The starting design was an antibody Fv directed at an RNA-binding protein from Bacillota, of which the sequence here may be a single domain. The structures and binding effects described are all predictions from a model, and none was measured experimentally.

Target sequence: MIRPGSIVRPTAGQDQDRYFVVQSVEGCWVQLSDGRKRKLEHPKRKKLCHIQETGAVLEAAVTTNKQLRKALNSLGFVRTR

Starting design: VH: QVQLVQSGAEVKKPGSSVKVSCKASGGSIIKLLISWVRQAPGQGLEWMGWIIYVVSLTNYAQKFQGRVIITADESSNTAYMELNSLKSEDTAVYYCAKREIDYDDDDIYFVESDTIIWGQGTMVTVSS VL: DIVLTQTPLSLPVSLGDQASISCRSSQSLVSSDGNTYLHWYLQKPGQSPKLLIYKVSNRASGVPDRFSGSGSGTDFTLKISRVEAEDLGVYFCSQSTHNGEETFGAGTKLELK

Co-folded model of the target and the binder:
Amino acid sequence: MIRPGSIVRPTAGQDQDRYFVVQSVEGCWVQLSDGRKRKLEHPKRKKLCHIQETGAVLEAAVTTNKQLRKALNSLGFVRTR
Amino acid sequence: QVQLVQSGAEVKKPGSSVKVSCKASGGSIIKLLISWVRQAPGQGLEWMGWIIYVVSLTNYAQKFQGRVIITADESSNTAYMELNSLKSEDTAVYYCAKREIDYDDDDIYFVESDTIIWGQGTMVTVSS
Amino acid sequence: DIVLTQTPLSLPVSLGDQASISCRSSQSLVSSDGNTYLHWYLQKPGQSPKLLIYKVSNRASGVPDRFSGSGSGTDFTLKISRVEAEDLGVYFCSQSTHNGEETFGAGTKLELK
């Protein structure tokens, strides 16, 4: 069940397979941010059918893009050195 | 060194809920990933989910999503796992386990000398 | 989803024997950071699992050097050079590479003949 705070991955497009937090859900549309190209203040709009839910949830709202990146990095797929 | 002490055994009826606690001592829950794993009698280990308190992130196994709620409370240094709508197949020993994390301004890392420690387990029996 | 397959499921031994347990993953366990988050646990009856080996080959604190882990990618092995009575129990492999999710093998029971 996708809701604000859900962590999702787009299934296609240039954002494919990256982690995003759902900021809002309106009908069949979601607003996505990752604190990188899709910053909190400029989320990307995607159709609900073009995203895949993960098991992860951000339980508290983050106020900065740095906080969001930090949370998303902990999921392992974005681990870089 | 962090130790994990869990709440005591529980007997529950089908349709009810259980909330198991996991208190950390010897270190702050802030620097931990707390994982929840269960083991039905005579069966293997089944991951339920985890929480990383410092970034307010939870991760749930798909099988339990919608039925399990994992939380943590910094002031009591305790993590919780609540499982709702209990069925007889939920009869199991429930474990919490920790992994230490480190963090800087930019990232979270697993500690290189990863010391995974398990709590003692909490038996939950679901029967009429 | 990741599946970890352990073989054998039961391993009868005499004390002093060498024992070898296999864990095979349906997908590579190498993370984007270059690490392989494949772990081994021993669970004795009535006890919680205890970590033996982390990240393929690193012995946890207090684990005797008769335990060794090896492997890469999808194939992993735990070896015990000389089995002692305290080594009896069920051995599990686990992975935490993918999405931070945990997967466990079904277990290998090391028991006396």

Antibody residues carry H: or L: for the heavy or light chain, and target residues have no prefix. Numbering runs sequentially along each chain and follows no antibody scheme.

The heavy chain made most of the initial contact. CDR-H2 and the adjoining framework lay alongside the target's main chain, with H:Ser56, H:Thr58 and H:Tyr60 bonded backbone to backbone with Glu59, Val57 and Gly55. Beside this seam, H:Leu57 rested against Leu58 and Leu75, and H:Trp50 also met Leu75. The acidic CDR-H3 faced a basic surface, where H:Asp106 formed a salt bridge with Lys66 and H:Tyr109 lay against Arg79 and Arg81. From the light chain, L:Asp33 touched Arg79 and L:Asn99 hydrogen-bonded to Tyr19.

Each trial was compared with the reference, meaning the best design up to that point, beginning with this one.

## Trial 1: Glycines in CDR-H2 and CDR-L1

H:Asn59→Gly + L:Asp33→Gly was disfavored by the calculation. The asparagine had rested on Ala56 and the aspartate on Arg79, and the variant could not be placed reliably on the target. Glycine removes a side chain and loosens the backbone, either of which may have mattered, but the loss could not be assigned to one site.

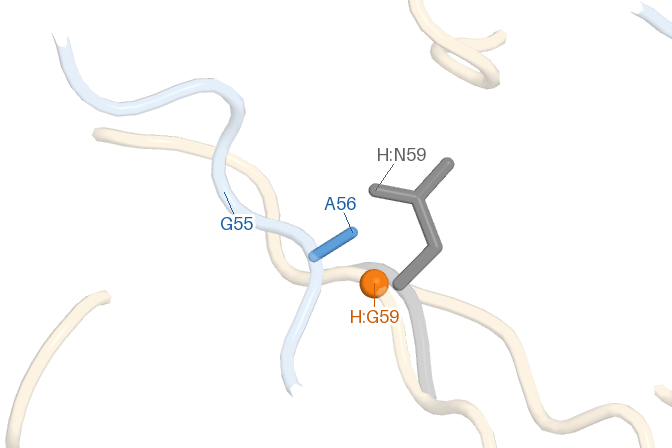
H:Asn59→Gly beside target Gly55 and Ala56, with the old side chain in gray, the new residue in orange and target residues in blue. These views use one predicted model apiece and draw its polar contacts as dashes; only those that persist from model to model count as bonds in the text.

## Trial 2: Heavy positions 57 and 109

The calculation strongly disfavored H:Leu57→Arg + H:Tyr109→Ile. No dependable pose emerged, so any explanation rests on the old contacts. Arginine brought a charge to the site facing the nonpolar Leu58 and Leu75, while isoleucine lacked the ring and hydroxyl of a tyrosine that had lain against Arg79 and Arg81 and hydrogen-bonded to the latter. Both were plausible costs.

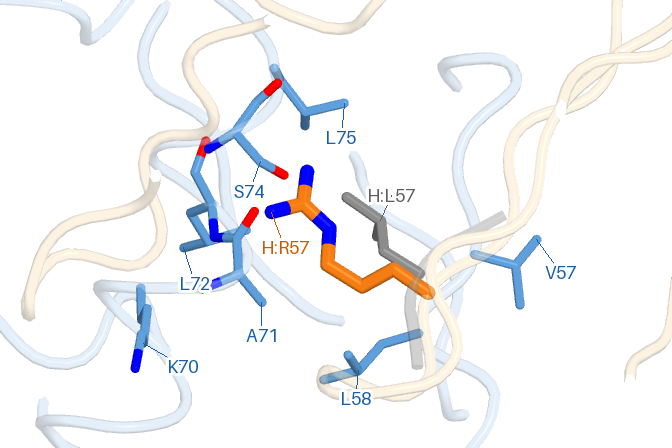
H:Leu57→Arg, superposed on the reference pose, among target residues including Leu58, Ala71 and Leu75.

## Trial 3: Leucines in CDR-H3

H:Tyr103→Leu + H:Asp105→Leu left the prediction about where it was, and the reference stood. The original residues had only grazed Lys70, with H:Asp105 also brushing Lys66. Both leucines hydrogen-bonded to Lys70 through their backbones, while H:Asp104 lost its equivalent bond and L:Asn99 gained a hydrogen bond to Arg9. The loop seemed to have redistributed its hold on the lysine without profiting from the nonpolar side chains.

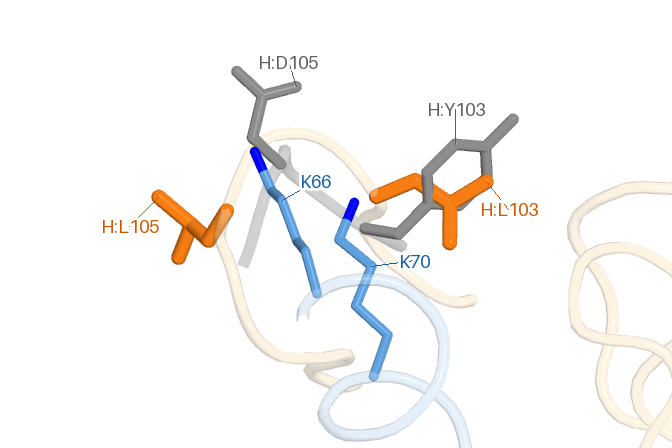
H:Tyr103→Leu + H:Asp105→Leu near target Lys66 and Lys70.

## Trial 4: Neighbors in CDR-H2

H:Ser56→Ala + H:Leu57→Asp was heavily disfavored, and its placement was uncertain. The serine had touched Ala60 and bonded to Glu59 through the main chain, which alanine could in principle also do. The likelier culprit was a carboxylate facing Leu58 and Leu75, where shedding its water would be costly, although the paired mutations could not establish that.

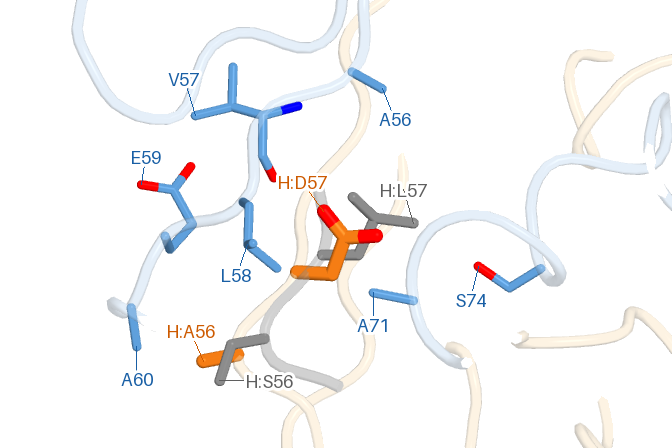
H:Ser56→Ala + H:Leu57→Asp, overlaid on the reference pose, near target Leu58, Glu59, Ala60 and Ala71.

## Trial 5: Conservative exchanges

The calculation was indifferent to H:Asp105→Glu + L:Ser32→Thr, and neither was kept. The longer glutamate turned a glancing contact with Lys66 into packing and a salt bridge. Threonine settled against Phe77, where serine had only skimmed Phe77 and Arg79. The new ion pair may have added little because Lys66 already had a partner in H:Asp106.

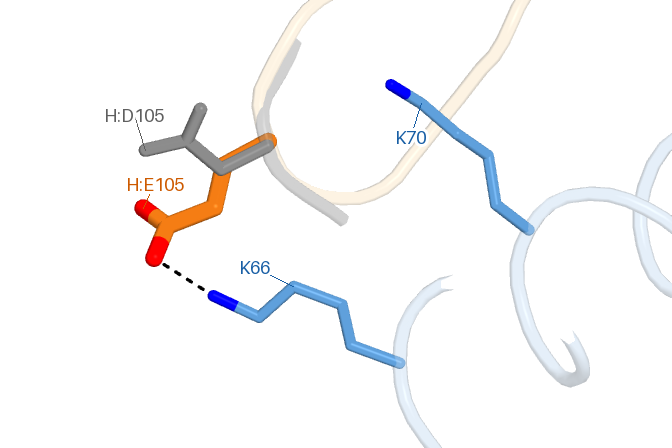
H:Asp105→Glu with target Lys66 and Lys70.

## Trial 6: Heavy positions 57 and 103

H:Leu57→Phe + H:Tyr103→Ala was disfavored by a wide margin and gave no trustworthy complex. H:Tyr103 had hardly engaged Lys70 and had been replaced without net cost in trial 3, so suspicion fell again on H:Leu57. Phenylalanine is nonpolar too, which suggested that the surface at Leu58 and Leu75 selected for shape as well as hydrophobicity.

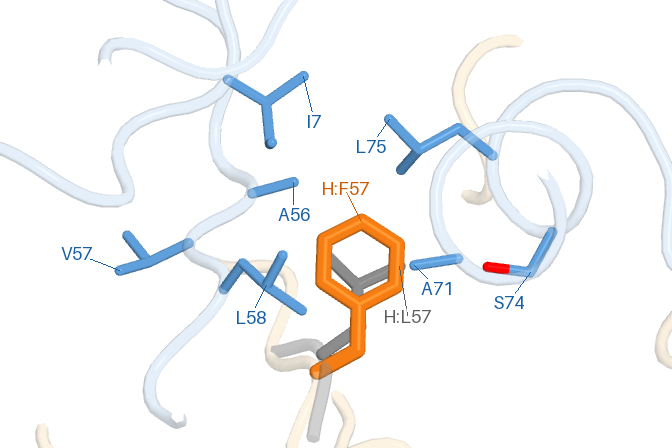
H:Leu57→Phe among target residues including Ile7, Leu58, Ala71 and Leu75.

## Trial 7: Alanine in CDR-L1

On its own, L:Asp33→Ala made no appreciable difference and was not retained. The contact with Arg79 disappeared, while L:Asn99 gained packing against Tyr19. The aspartate therefore seemed to contribute little despite its basic neighbor. This hinted that H:Asn59→Gly had been the problem in trial 1, though alanine and glycine need not behave alike.

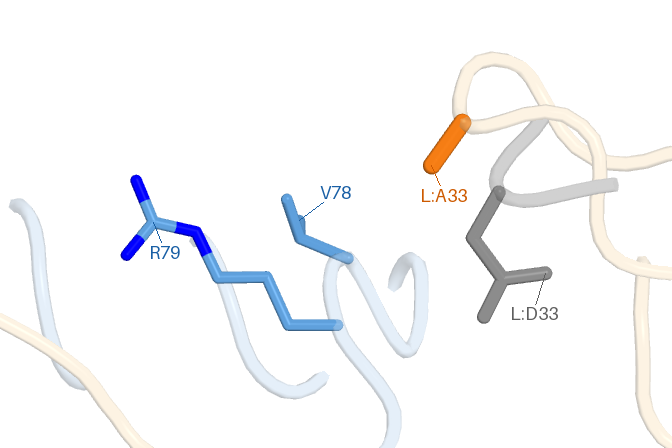
L:Asp33→Ala beside target Val78 and Arg79.

## Trial 8: Heavy 58 and light 33

H:Thr58→Val + L:Asp33→Tyr was strongly favored by the calculation and became the reference. Valine preserved the main-chain pairing with Val57 but gave up threonine's additional hydrogen bonds to Val57 and Glu59, along with its packing on Glu59. Tyrosine kept the Arg79 contact and extended to Phe77. Nearby, H:Glu112 gained a backbone-to-backbone bond with Arg81, and L:Tyr37 a hydrogen bond to Thr80.

An aromatic ring suits both a phenylalanine and the flat guanidinium of arginine, so tyrosine may have helped secure the target's C-terminal tail. Valine, for its part, suits an extended backbone. Neither mutation was tried alone, so the gain belonged to the pair.

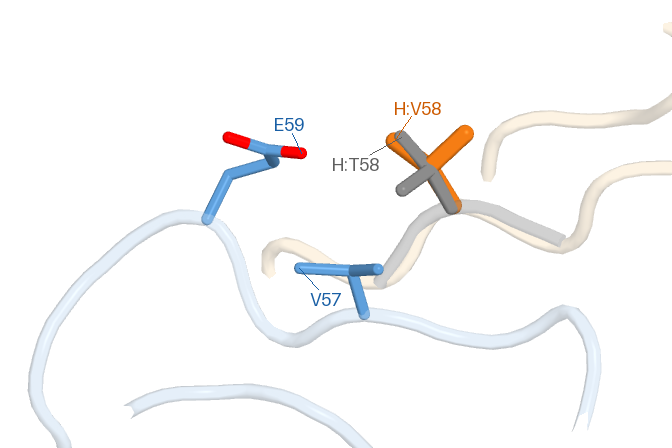
H:Thr58→Val alongside target Val57 and Glu59.

## Trial 9: Heavy positions 59 and 109

Against the new reference, H:Asn59→Leu + H:Tyr109→Trp was sharply disfavored. Leucine touched Gly55 and Ala56, where asparagine had touched Ala56 and Leu75. Tryptophan found no lasting contact, forfeiting tyrosine's hydrogen bond to Arg79 and its packing on Arg79 and Arg81.

The disturbance spread: H:Trp50 left Leu75, H:Gln65 lost its bond to Glu53, and H:Phe110 lost its backbone bond with Arg81. New packing of H:Tyr60 on Val57 and L:Tyr37 on Arg79 did not compensate. The larger ring may have fitted the tail poorly, but the leucine could also have contributed.

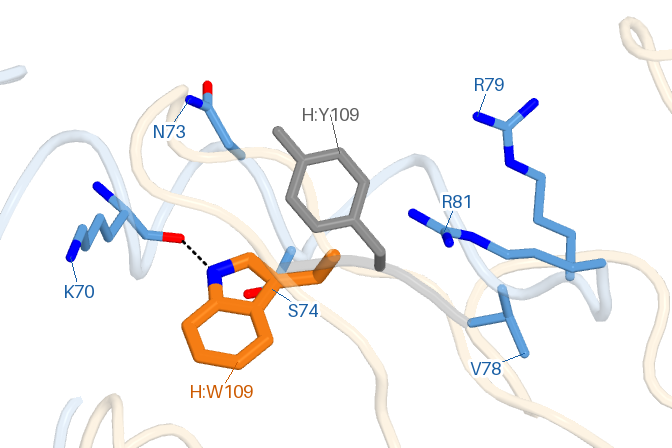
H:Tyr109→Trp near target residues including Asn73, Val78, Arg79 and Arg81.

## Trial 10: Arginine in CDR-L3

The calculation favored L:Gly100→Arg, and the mutation was carried forward. Arginine made the same main-chain hydrogen bond with Leu75 as glycine had, and the only new contact was H:Gln65 against Gly55. These contacts did not explain the gain. Replacing glycine might have steadied the loop, but no salt bridge to the target appeared.

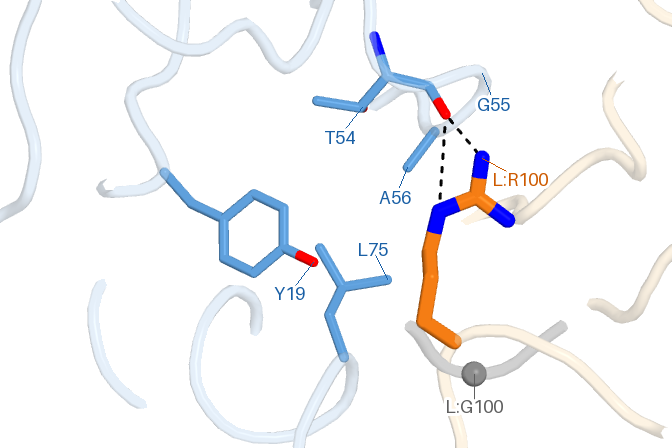
L:Gly100→Arg with target Tyr19, Thr54, Gly55, Ala56 and Leu75.

## Trial 11: Larger residues in CDR-H2

H:Val54→Ile + H:Asn59→Tyr came out roughly level with the reference, which stayed in place. Neither valine nor isoleucine engaged the target consistently. Tyrosine kept the Leu75 contact and added Gly55 and Ala56, while H:Gln65 exchanged its packing on Gly55 for a hydrogen bond to the Thr54 backbone. There appeared to be room for a ring here, but no clear reward for one.

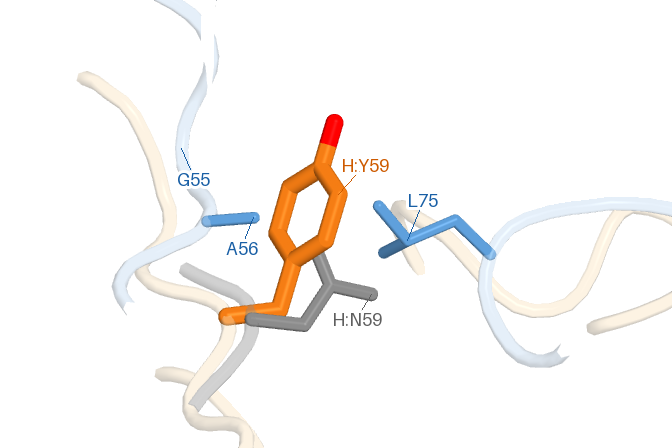
H:Asn59→Tyr beside target Gly55, Ala56 and Leu75.

## Trial 12: Light positions 31 and 99

L:Ser31→Asn + L:Asn99→Gly was strongly disfavored by the calculation. In the reference, L:Ser31 lay against Phe77, and L:Asn99 hydrogen-bonded to the backbones of Ser74 and Gly76 while touching Val78. Both replacements made only marginal contact. L:Thr97 and L:His98 also came away from Phe77, and H:Gln65 from Gly55. The light chain's cradle around Phe77 seemed to have loosened, whether through added bulk in CDR-L1, the missing asparagine in CDR-L3, or both.

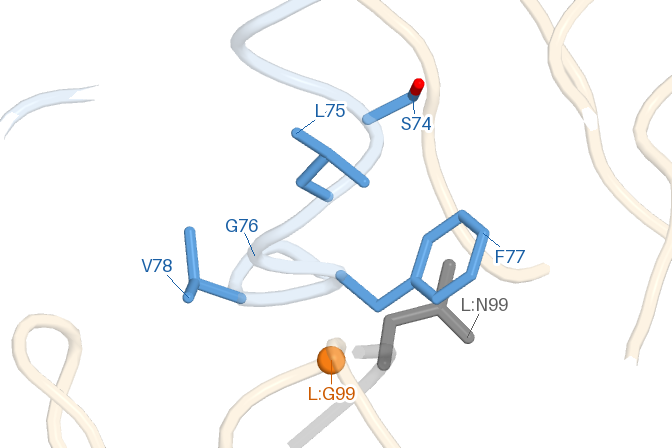
L:Asn99→Gly along the target segment from Ser74 to Val78.

## Trial 13: Both CDR3 loops

H:Phe110→Pro + L:Asn99→Gly was heavily disfavored, with no well-defined pose. H:Phe110 had rested on Val78 and paired its backbone with Arg79 and Arg81. Proline has no amide hydrogen to donate and restricts the main chain, so it probably interfered with that pairing. Glycine again removed the asparagine side chain beside Ser74 and Val78, leaving either mutation a possible cause.

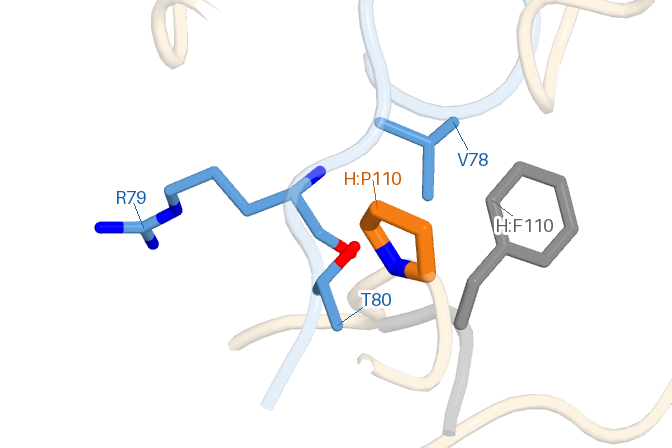
H:Phe110→Pro, superposed on the reference pose, beside target Val78, Arg79 and Thr80.

## Trial 14: Glycine in CDR-L3

The single mutation L:Thr97→Gly was disfavored by a large margin. Threonine had packed against Phe77, and without it the model could not settle on a placement. Here the effect belonged to one position, although it could have reflected lost packing, a more flexible CDR-L3, or both.

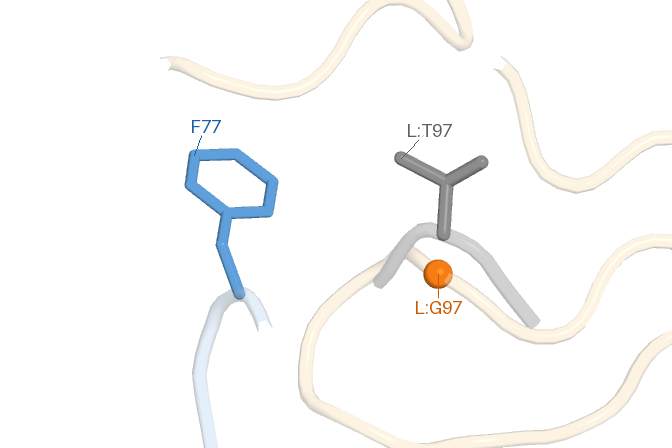
L:Thr97→Gly, overlaid on the reference pose, next to target Phe77.

## Trial 15: Heavy 110 and light 33

The calculation strongly disfavored H:Phe110→Pro + L:Tyr33→Asp, and the complex was again poorly defined. Proline presumably compromised the backbone pairing with Arg79 and Arg81, while restoring aspartate removed the ring that had covered Phe77 and Arg79. Both mutations affected the hold on the tail, and their shares could not be separated.

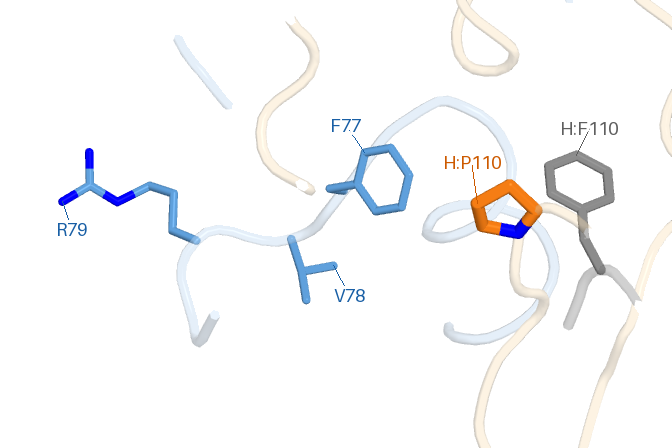
H:Phe110→Pro with target Phe77, Val78 and Arg79.

## The resulting design

The best design was the one from trial 10, carrying H:Thr58→Val + L:Asp33→Tyr + L:Gly100→Arg. The calculation strongly favored it over the start and predicted its interface with confidence.

Final design: VH: QVQLVQSGAEVKKPGSSVKVSCKASGGSIIKLLISWVRQAPGQGLEWMGWIIYVVSLVNYAQKFQGRVIITADESSNTAYMELNSLKSEDTAVYYCAKREIDYDDDDIYFVESDTIIWGQGTMVTVSS VL: DIVLTQTPLSLPVSLGDQASISCRSSQSLVSSYGNTYLHWYLQKPGQSPKLLIYKVSNRASGVPDRFSGSGSGTDFTLKISRVEAEDLGVYFCSQSTHNREETFGAGTKLELK

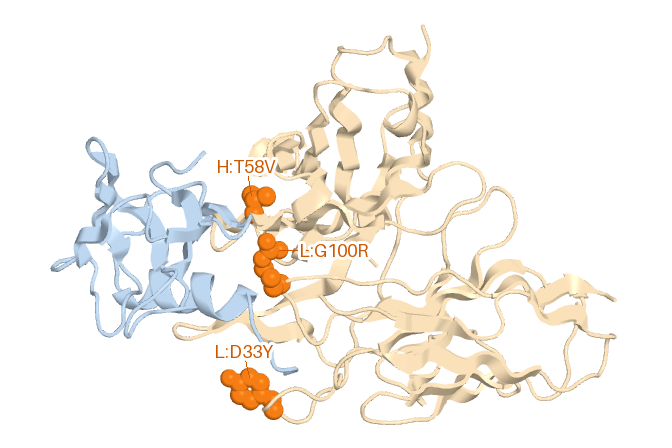
The whole final complex, with the target in pale blue, the antibody in pale orange and side chains that differ from the start as orange spheres.

## What this target wants from a binder

The predictions favored a binder that held two regions together. In the first, the heavy chain paired its backbone with Gly55, Val57 and Glu59, while H:Trp50 and H:Leu57 covered the patch formed by Leu58 and Leu75. A leucine-sized aliphatic residue looked safest at H:57, since every charged or aromatic replacement was strongly disfavored, though each came with another mutation. H:58 did not appear to need a hydroxyl, and H:59 accommodated asparagine or tyrosine.

The second region ran from Ser74 to Arg81. The favored arrangement surrounded Phe77 with light-chain residues, including a small L:Ser31, an aromatic L:Tyr33 and L:Thr97, whose importance was tested alone. L:Asn99 supplied hydrogen bonds to the target's backbone, and arginine was preferred to glycine at L:100. H:Tyr109 lay against Arg79 and Arg81, H:Phe110 and H:Glu112 paired with the tail's main chain, and CDR-H3 aspartates formed salt bridges with Lys66, Arg79 and Arg81.

The predictions argued against glycine at L:97 and, less directly, against glycine at L:99 or H:59, proline at H:110, and isoleucine or tryptophan at H:109. Extra contacts around Lys66 and Lys70 brought no clear benefit. They favored preserving the backbone pairings and the leucine patch while enclosing Phe77 and the tail beyond it.